# Reading a minibinder interface, edit by edit

The target is a DUF2199 domain-containing protein from Thermomonosporaceae.

Target sequence: MSPKCEQCDGPLVPVQAGMPIDDTPYRRHERREIYYTGGCMGGPAPWWCWSCERFADPEPRPSPSMTVEGYQLSLLNDMRGVSPSLPELPAPYTDPPEALVEEAVEWRSPDMLKIKDMAVILGEPVSGGPSRHRFALPLWPDFWLEHESMDTEVGDYVVGKRFVRRSGEPMRSVDDMRPWSVLRLEAEAFFGWEPTRLPNAYYHVVPFEIGGRPMEAYFVHDLLMQVSERSESQGPSRNGPGL

Starting binder sequence: MKVNIKGVVSFQGALNAVEALVADPSLSPEEVRSNVREMLEYIAKHREDAPKMAEVVLKYLDETLEERN

A model of the two together, with the target as the first chain:
């Protein structure tokens, strides 16, 4: 039995995010069985009222204290959402359990985080320059997750994030084009790619070649997530945000 | 080709939309601001914290436009 809207007492439908495997989420959205937000965007609450056209959380649960592991799972789940296929997962994950995916969905509500909130979760940052704060994440030990902050009258909010090199060697050969190991700028330097028009975009899909084979690279927050062979039927590069 | 901002309801989505709109060479700063305000009007229908979010997003827009110049 679905919960009821507090405004109109009508039924609420679940909000669904994530990249679709097929067109099923679109059809359910059109039939008003769910509210589908699409791949890289979440909603502010887990329920939607079609009658009122509002997000709703009629039985809000206390947010669990976010842990480093929970943050990493939420980030990983968000990054996977831009790919039409399942990317290789970083160690130690080989298959995401459904409970972890459900936990990540429940955690999506704090999307306006302050740097102080990040420090409570991830520990003291290292400076990356003015308004740039670098955090270590165990899943990606060769990289910092660098957050950009913006000081406003309503707080000092996180407004951007990207991976930057912490250790290990940058790209030396085509064999280094492996998930979770290469930054977009490192690949650009190695292959001589043209700079993107959207350098701050959430993700980039970049066509390239390995031995004449047509390939695509998926970068999210500037980190390589996936490399796949491009079919001849695909059009030009989709190098830009997945809005 | 125009950036599609319909359906944006998240803070990160709004910031990404600002980046994409500012990067579009076919849009004047005035057109970018108009698109961002339209997006924020949609967000206001869907979030109680929309005034706080709009303040941050508009400041981000101002700074991003200034860097373009």
């Amino acid at each position: 039995m679905s919960p009821k809207c507090e405004q109109c007492d009508g039924p609420l439908v679940p909000v669904q995010a994530g990249m679709p495997i097929d067109d099923t989420p679109y059809r359910r959205h059109e039939r008003r069985e769910i509210y589908y937000t699409g791949g890289c965007m979440g909603g502010p609450a887990p329920w939607w009222c079609w009658s009122c056209e509002r997000f709703a959380d009629p039985e809000p649960r206390p947010s669990p204290s976010m842990t480093v592991e929970g943050y990493q799972l939420s980030l990983l789940n968000d990054m996977r959402g831009v790919s039409p296929s399942l990317p290789e997962l970083p160690a130690p994950y080989t298959d995401p359990p459904e409970a972890l995916v459900e936990e990540a969905v429940e955690w999506r509500s704090p999307d306006m985080l302050k740097i102080k909130d990040m420090a409570v979760i991830l520990g003291e940052p290292v400076s990356g320059g003015p308004s740039r704060h670098r955090f270590a994440l165990p899943l990606w030990p060769d990289f910092w997750l660098e957050h950009e902050s913006m000081d406003t009258e309503v707080g000092d909010y996180v407004v951007g994030k990207r991976f930057v090199r912490r250790s290990g060697e940058p790209m030396r050969s085509v064999d280094d084009m492996r998930p979770w190991s290469v930054l977009r700028l490192e690949a650009e330097a190695f292959f001589g790619w043209e700079p993107t028009r959207l350098p701050n975009a959430y993700y980039h899909v970049v066509p390239f070649e390995i031995g004449g084979r047509p390939m695509e690279a998926y970068f999210v927050h500037d980190l390589l997530m996936q490399v796949s062979e491009r079919s001849e039927s695909q059009g030009p590069s989709r190098n830009g945000p997945g809005l | 080709m125009k950036v599609n901002i319909k359906g944006v309801v998240s803070f990160q989505g709004a910031l990404n939309a600002v980046e994409a709109l500012v990067a579009d060479p076919s849009l004047s700063p005035e057109e970018v601001r108009s698109n961002v305000r339209e997006m924020l009007e949609y967000i206001a229908k869907h979030r109680e914290d929309a005034p706080k979010m709009a303040e941050v997003v508009l400041k981000y827009l101002d700074e991003t436009l200034e860097e373009r110049n």

All structures and effects on binding described here are computed predictions, not laboratory measurements.

## 1. H46->E + D49->N

The binder's H46, in helix 2, rests against target W48 and F55, while its loop residue D49 grazes target M112. Would you agree that H46->E + D49->N improves on the starting design?

The prediction disagrees: binding is far worse. No reliable pose emerges, so contacts cannot explain why, though glutamate may suit those aromatic neighbors poorly. The starting design remains the current lead.

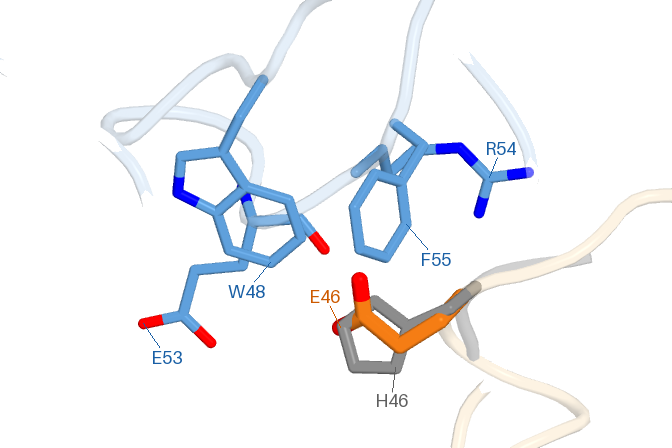
H46->E overlaid on the earlier pose, with the old side chain gray, the new one orange and target W48 and F55 blue. Only one of the repeated predictions is pictured each time, with dashes for its possible hydrogen bonds; the text follows the consensus of the predictions, so the two can differ.

## 2. F11->R + E63->W

In binder helix 1, F11 lies against target D111 and M112, its backbone hydrogen-bonding to D111. E63, in helix 3, meets target M150. Is binding gained or reduced with F11->R + E63->W?

Sharply reduced, the prediction says, and the binder cannot be placed with confidence. Losing a hydrophobic contact at position 11 could be responsible, but so could the bulky tryptophan.

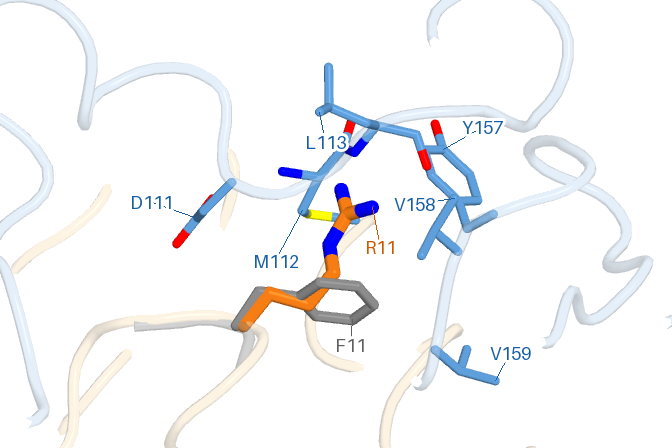
F11->R overlaid on the earlier pose, near target D111 and M112.

## 3. E48->S

Binder loop residue E48 makes no lasting contact with the target. Might the E48->S variant be expected to bind more poorly?

No; it is predicted to bind better and becomes the current lead. S48 only brushes target R54 and F55, but binder H46 trades its contact with target W48 for a backbone hydrogen bond with F55, and binder V9 reaches target P44. A small, neutral residue may let the loop settle closer.

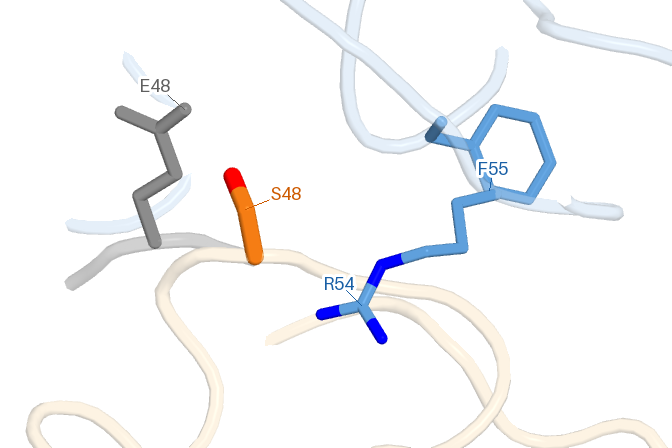
E48->S beside target R54 and F55.

## 4. Y60->F + E63->R

In binder helix 3, Y60 sits against target M150 and V159, and E63 also touches M150. Does Y60->F + E63->R make a weaker binder?

No, a stronger one by prediction, and both edits enter the current lead. F60 keeps the same partners, while R63 retains M150 and adds a salt bridge to target E148. That charge pairing is a plausible cause, although neither edit is tested alone.

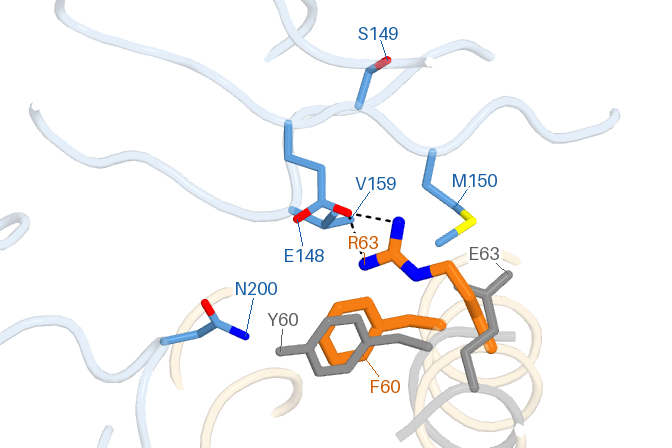
Y60->F + E63->R with target E148, M150 and V159.

## 5. R47->L + V56->Q

Binder loop residue R47 forms a salt bridge with target D111 and a backbone hydrogen bond to R54. V56, in helix 3, nestles among target M112, T152 and Y157. Should R47->L + V56->Q be carried forward?

No; it severely undermines predicted binding. There is no dependable pose to inspect, but removing a charge pair and putting a polar amide in a largely hydrophobic spot could both hurt.

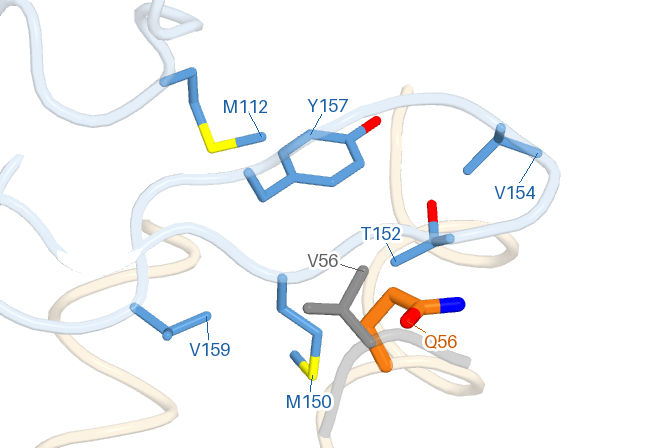
V56->Q among target M112, T152 and Y157.

## 6. H46->F + M53->F

Binder H46 shares a backbone hydrogen bond with target F55, and M53, in helix 3, touches target M112. Does H46->F + M53->F bind less or more avidly than the current lead?

About equally, as modelled, so neither edit is kept. F46 leans on target W48 and F55, and F53 still meets M112. The backbone bonds to target F55 and R54 disappear, perhaps offsetting the added aromatic contact.

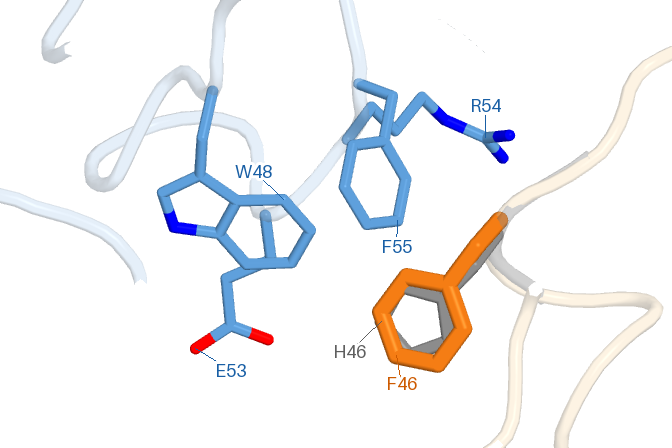
H46->F near target W48 and F55, with the old binder overlaid on the new pose.

## 7. F11->L

The binder's F11 contacts target D111 and M112. Suppose someone claims that F11->L makes a better binder. Do you agree?

The computed result is about equal, and F11 stays. Leucine preserves the backbone bond to D111 and the contact with M112, although binder V56 loses target M112 and T152. An aromatic ring appears dispensable here when another hydrophobic group replaces it.

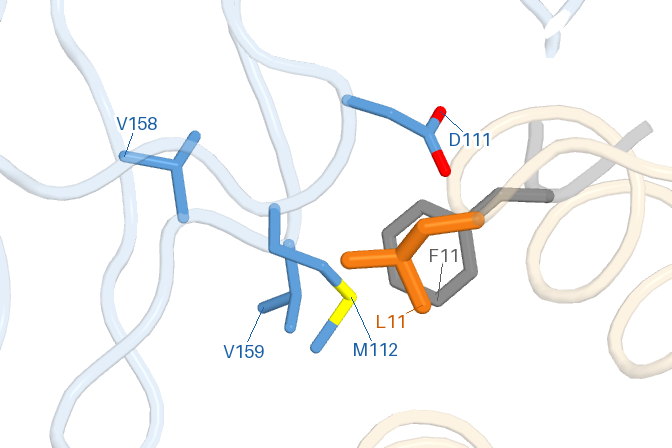
F11->L beside target D111 and M112.

## 8. V9->T + E19->S

Binder loop residue V9 touches target P44, and E19, in helix 1, hydrogen-bonds to target N200. Does binding rise or fall with V9->T + E19->S?

Neither; predicted binding hardly changes, and the current lead stands. Threonine, similar in shape to valine, still meets P44. S19 loses the hydrogen bond and only skims target L198 and N200, suggesting that this bond contributes little.

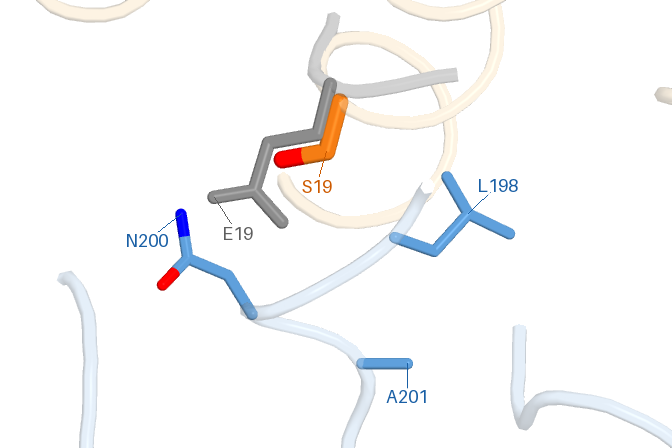
E19->S near target L198 and N200.

## 9. R47->W

The binder's R47 pairs its charge with target D111 and bonds through its backbone to target R54. Would you expect poorer binding from R47->W?

Yes, poorer binding is predicted. Tryptophan keeps the backbone bond and lies against target P44, but it cannot form the salt bridge. Since this edit comes alone, the lost pairing with D111 is the likely cost.

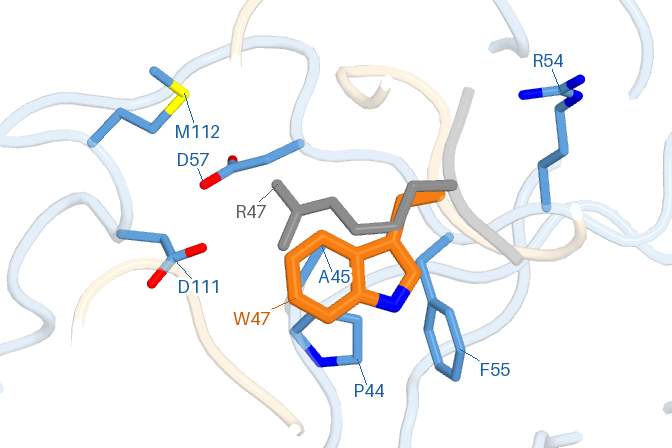
R47->W with target P44, R54 and D111.

## 10. E55->V + F60->Y

In binder helix 3, E55 touches target V154 and hydrogen-bonds to the backbone of E153, while F60 covers target M150 and V159. Does E55->V + F60->Y weaken the binder?

No, it strengthens predicted binding, and this variant becomes the current lead. V55 fits against E153 and V154, and the restored Y60 keeps the same partners. Binder S48 gains a backbone bond to target Q7, and binder K52 a salt bridge to target E6, though binder R47 loses its bond to R54. Removing a negative charge beside E153 may help, but the edits are not separated.

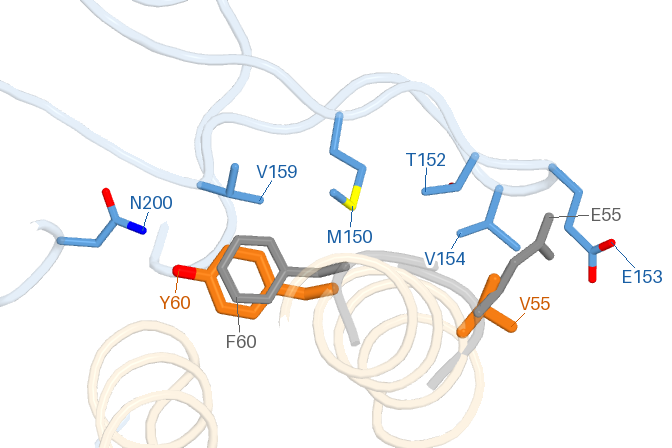
E55->V + F60->Y with target M150, E153, V154 and V159.

## 11. K52->I

K52, in binder helix 3, pairs with target E6 and lies along M112 and V154, close to the like charge of R61. Is K52->I worth keeping?

No; it is expected to reduce binding. Isoleucine contacts target V154 and Y157 but gives up the salt bridge, while binder V9 and S48 lose target P44 and Q7, respectively. Lysine's interactions apparently outweigh any repulsion from R61.

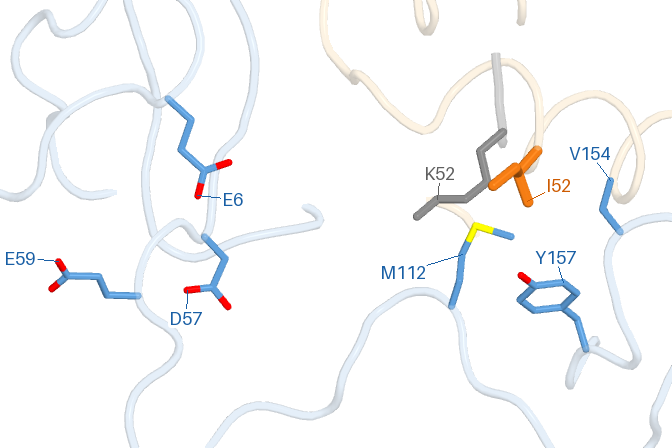
K52->I among target E6, M112, V154 and Y157.

## 12. P51->K

P51, in binder helix 3, makes only glancing contact with target Q7. Can you tell whether P51->K binds less or more tightly?

About as tightly, according to the prediction, so P51 stays. Lysine finds no stable partner, and binder S48 loses its hold on Q7. Position 51 seems peripheral to the interface.

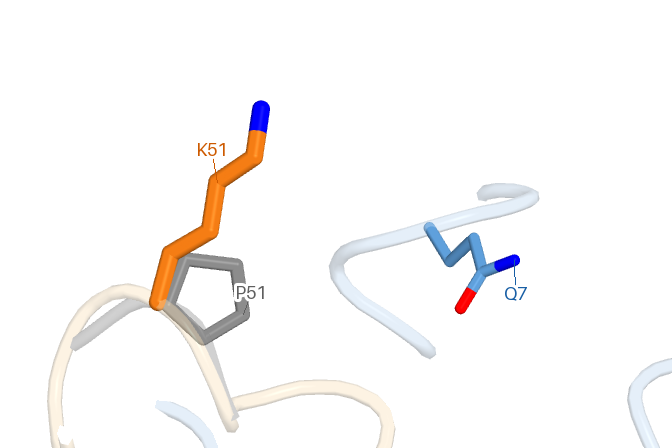
P51->K near target Q7.

## 13. P51->L + V55->H

Binder P51 grazes target Q7, and binder V55 rests on target E153 and V154. The claim is that P51->L + V55->H beats the current lead. Agree or disagree?

Disagree; modelled binding is about the same, and neither edit is adopted. L51 has no lasting contact, while H55 keeps both of valine's partners. Position 55 therefore seems to accept a larger, mostly uncharged side chain.

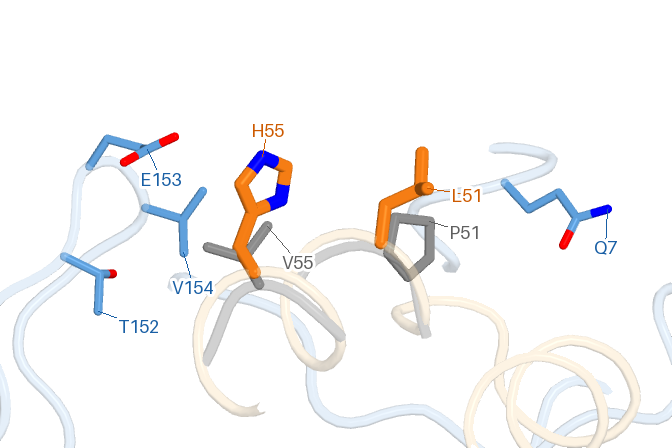
P51->L + V55->H with target Q7, E153 and V154.

## 14. N16->H + V55->E

N16, in binder helix 1, just reaches target Y202, while binder V55 adjoins target E153 and V154. Is binding gained or lost with N16->H + V55->E?

Some is lost in the prediction. H16 makes fuller contact with Y202, but E55 puts a negative charge beside E153, and the binder's backbone bonds from H46 to target F55 and from S48 to target Q7 vanish. Repulsion would fit the better showing of valine and histidine at position 55, though H16 may share the blame.

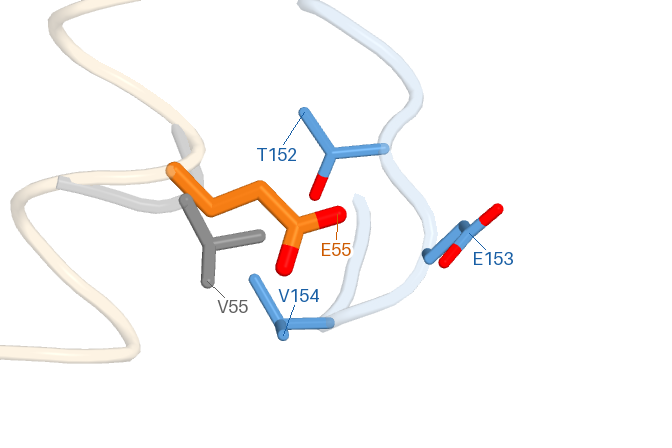
V55->E beside target E153 and V154.

## 15. S48->K + V56->I

The backbone of binder S48 bonds to target Q7 and F55, and binder V56 sits among target M112, T152 and Y157. Might S48->K + V56->I bind more poorly?

Yes, weaker binding is expected. The pose shifts, K48 finds no steady partner, and neighboring backbone bonds to target R54 and F55 are lost. I56 exchanges target M112 for V154. Either larger side chain could be disturbing a close fit.

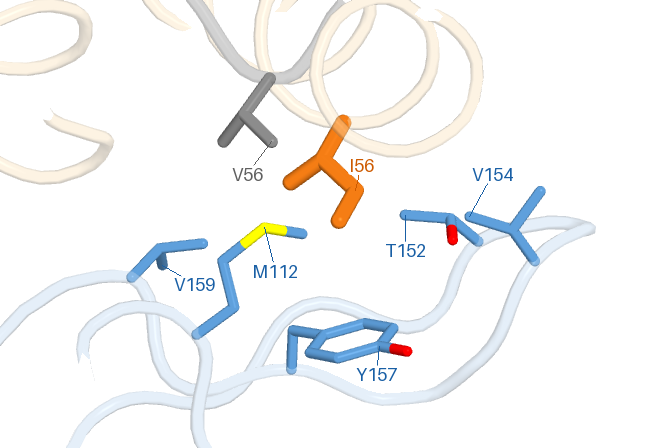
V56->I among target M112, T152, V154 and Y157.

## 16. F11->R + A44->W

Binder F11 presses against target D111 and M112, and A44, in helix 2, bonds through its backbone to target R54. Does F11->R + A44->W make the binder weaker?

Yes, far weaker by prediction. R11 retains M112 and hydrogen-bonds to the target backbone at D111 and V158, but W44 makes no stable contact. Binder S48, K52 and M53 also lose interactions with target Q7, E6 and M112, respectively. Charge at 11, bulk at 44 or both may unsettle the interface.

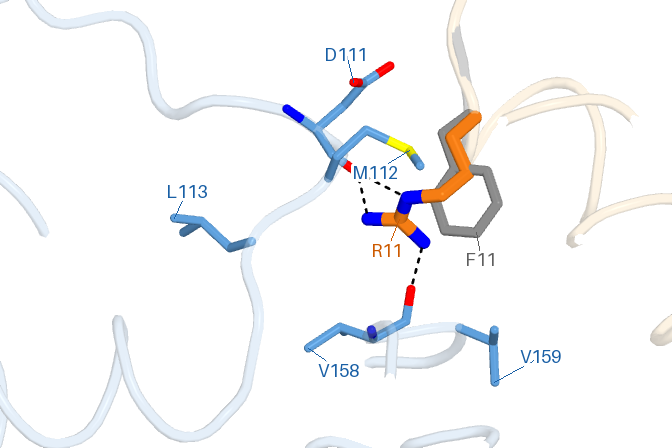
F11->R near target D111, M112 and V158, with the old binder overlaid on the new pose.

## 17. F11->K

Binder F11 offers a nonpolar ring to target D111 and M112. Should F11->K, on its own, go into the current lead?

No; it lowers predicted binding. Lysine keeps those contacts and adds hydrogen bonds to the target backbone at D111 and V158, while binder S48 loses target Q7 and binder V56 loses target T152. Together with the leucine and arginine variants, this suggests that hydrophobic character matters more here than extra hydrogen bonds.

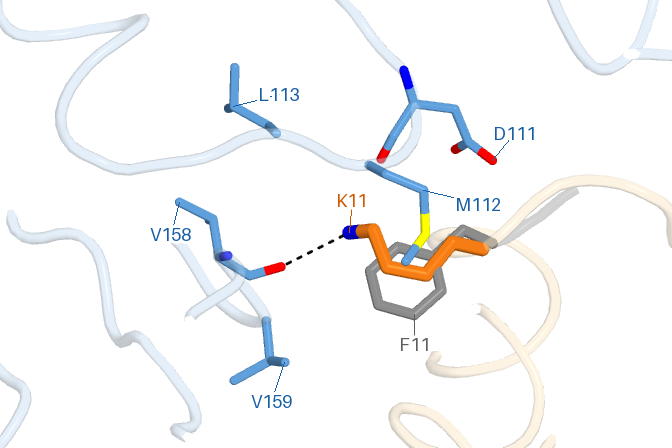
F11->K with target D111, M112 and V158.

## 18. E19->K + K59->L

Binder E19 hydrogen-bonds to target N200. K59, in helix 3, stretches across target M150 and T152 and bonds to the backbone of D151. Would you say E19->K + K59->L binds less or more avidly?

Less avidly, as computed. K19 still engages N200, now at its backbone, whereas L59 retains only T152. Since position 19 tolerates serine in variant 8, losing lysine's reach and polar tip at 59 is the likelier cause, though it is not isolated.

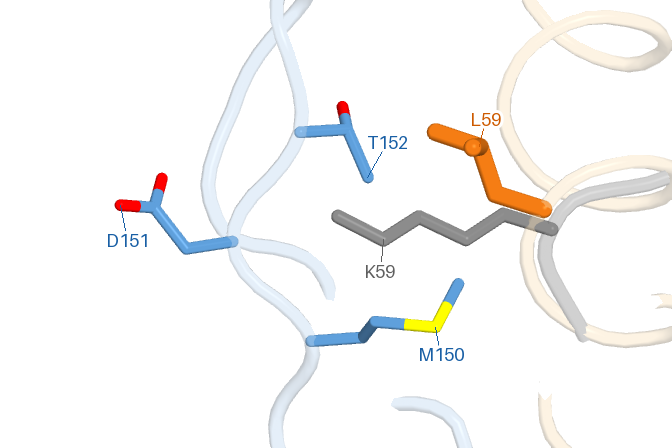
K59->L beside target M150, D151 and T152.

## What this target wants

The best design is variant 10, which carries E48->S + E55->V + E63->R relative to the start. It is predicted to bind far better than the starting design, with a confidently modelled interface.

Final binder sequence: MKVNIKGVVSFQGALNAVEALVADPSLSPEEVRSNVREMLEYIAKHRSDAPKMAVVVLKYLDRTLEERN

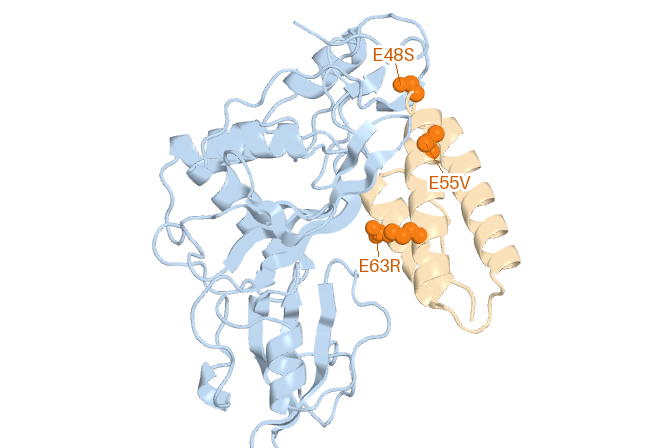
The final complex, with the target pale blue, the binder pale orange and side chains that differ from the start as orange spheres.

The predictions favor hydrophobic contact around target M112, M150, Y157 and V159. On the binder, that means phenylalanine or leucine at 11, a nonpolar residue at 53, a compact valine at 56 and an aromatic ring at 60.

Around this core, they favor positive side chains with specific partners. Binder R47, K52 and R63 pair with target D111, E6 and E148, respectively, and binder K59 reaches the backbone of target D151. Small residues at binder positions 44 and 48 appear to support backbone bonds with target R54 and F55, while an uncharged residue at 55 suits the acidic target E153. Binder positions 9, 19 and 51 look more forgiving.

The predictions argue most directly against a positive charge at binder position 11 and against trading the salt bridges at 47 or 52 for hydrophobic contact. Less certainly, because the evidence comes from paired edits, they discourage glutamate at 46 or 55, bulk at 44 or 48, and a larger or polar side chain at 56.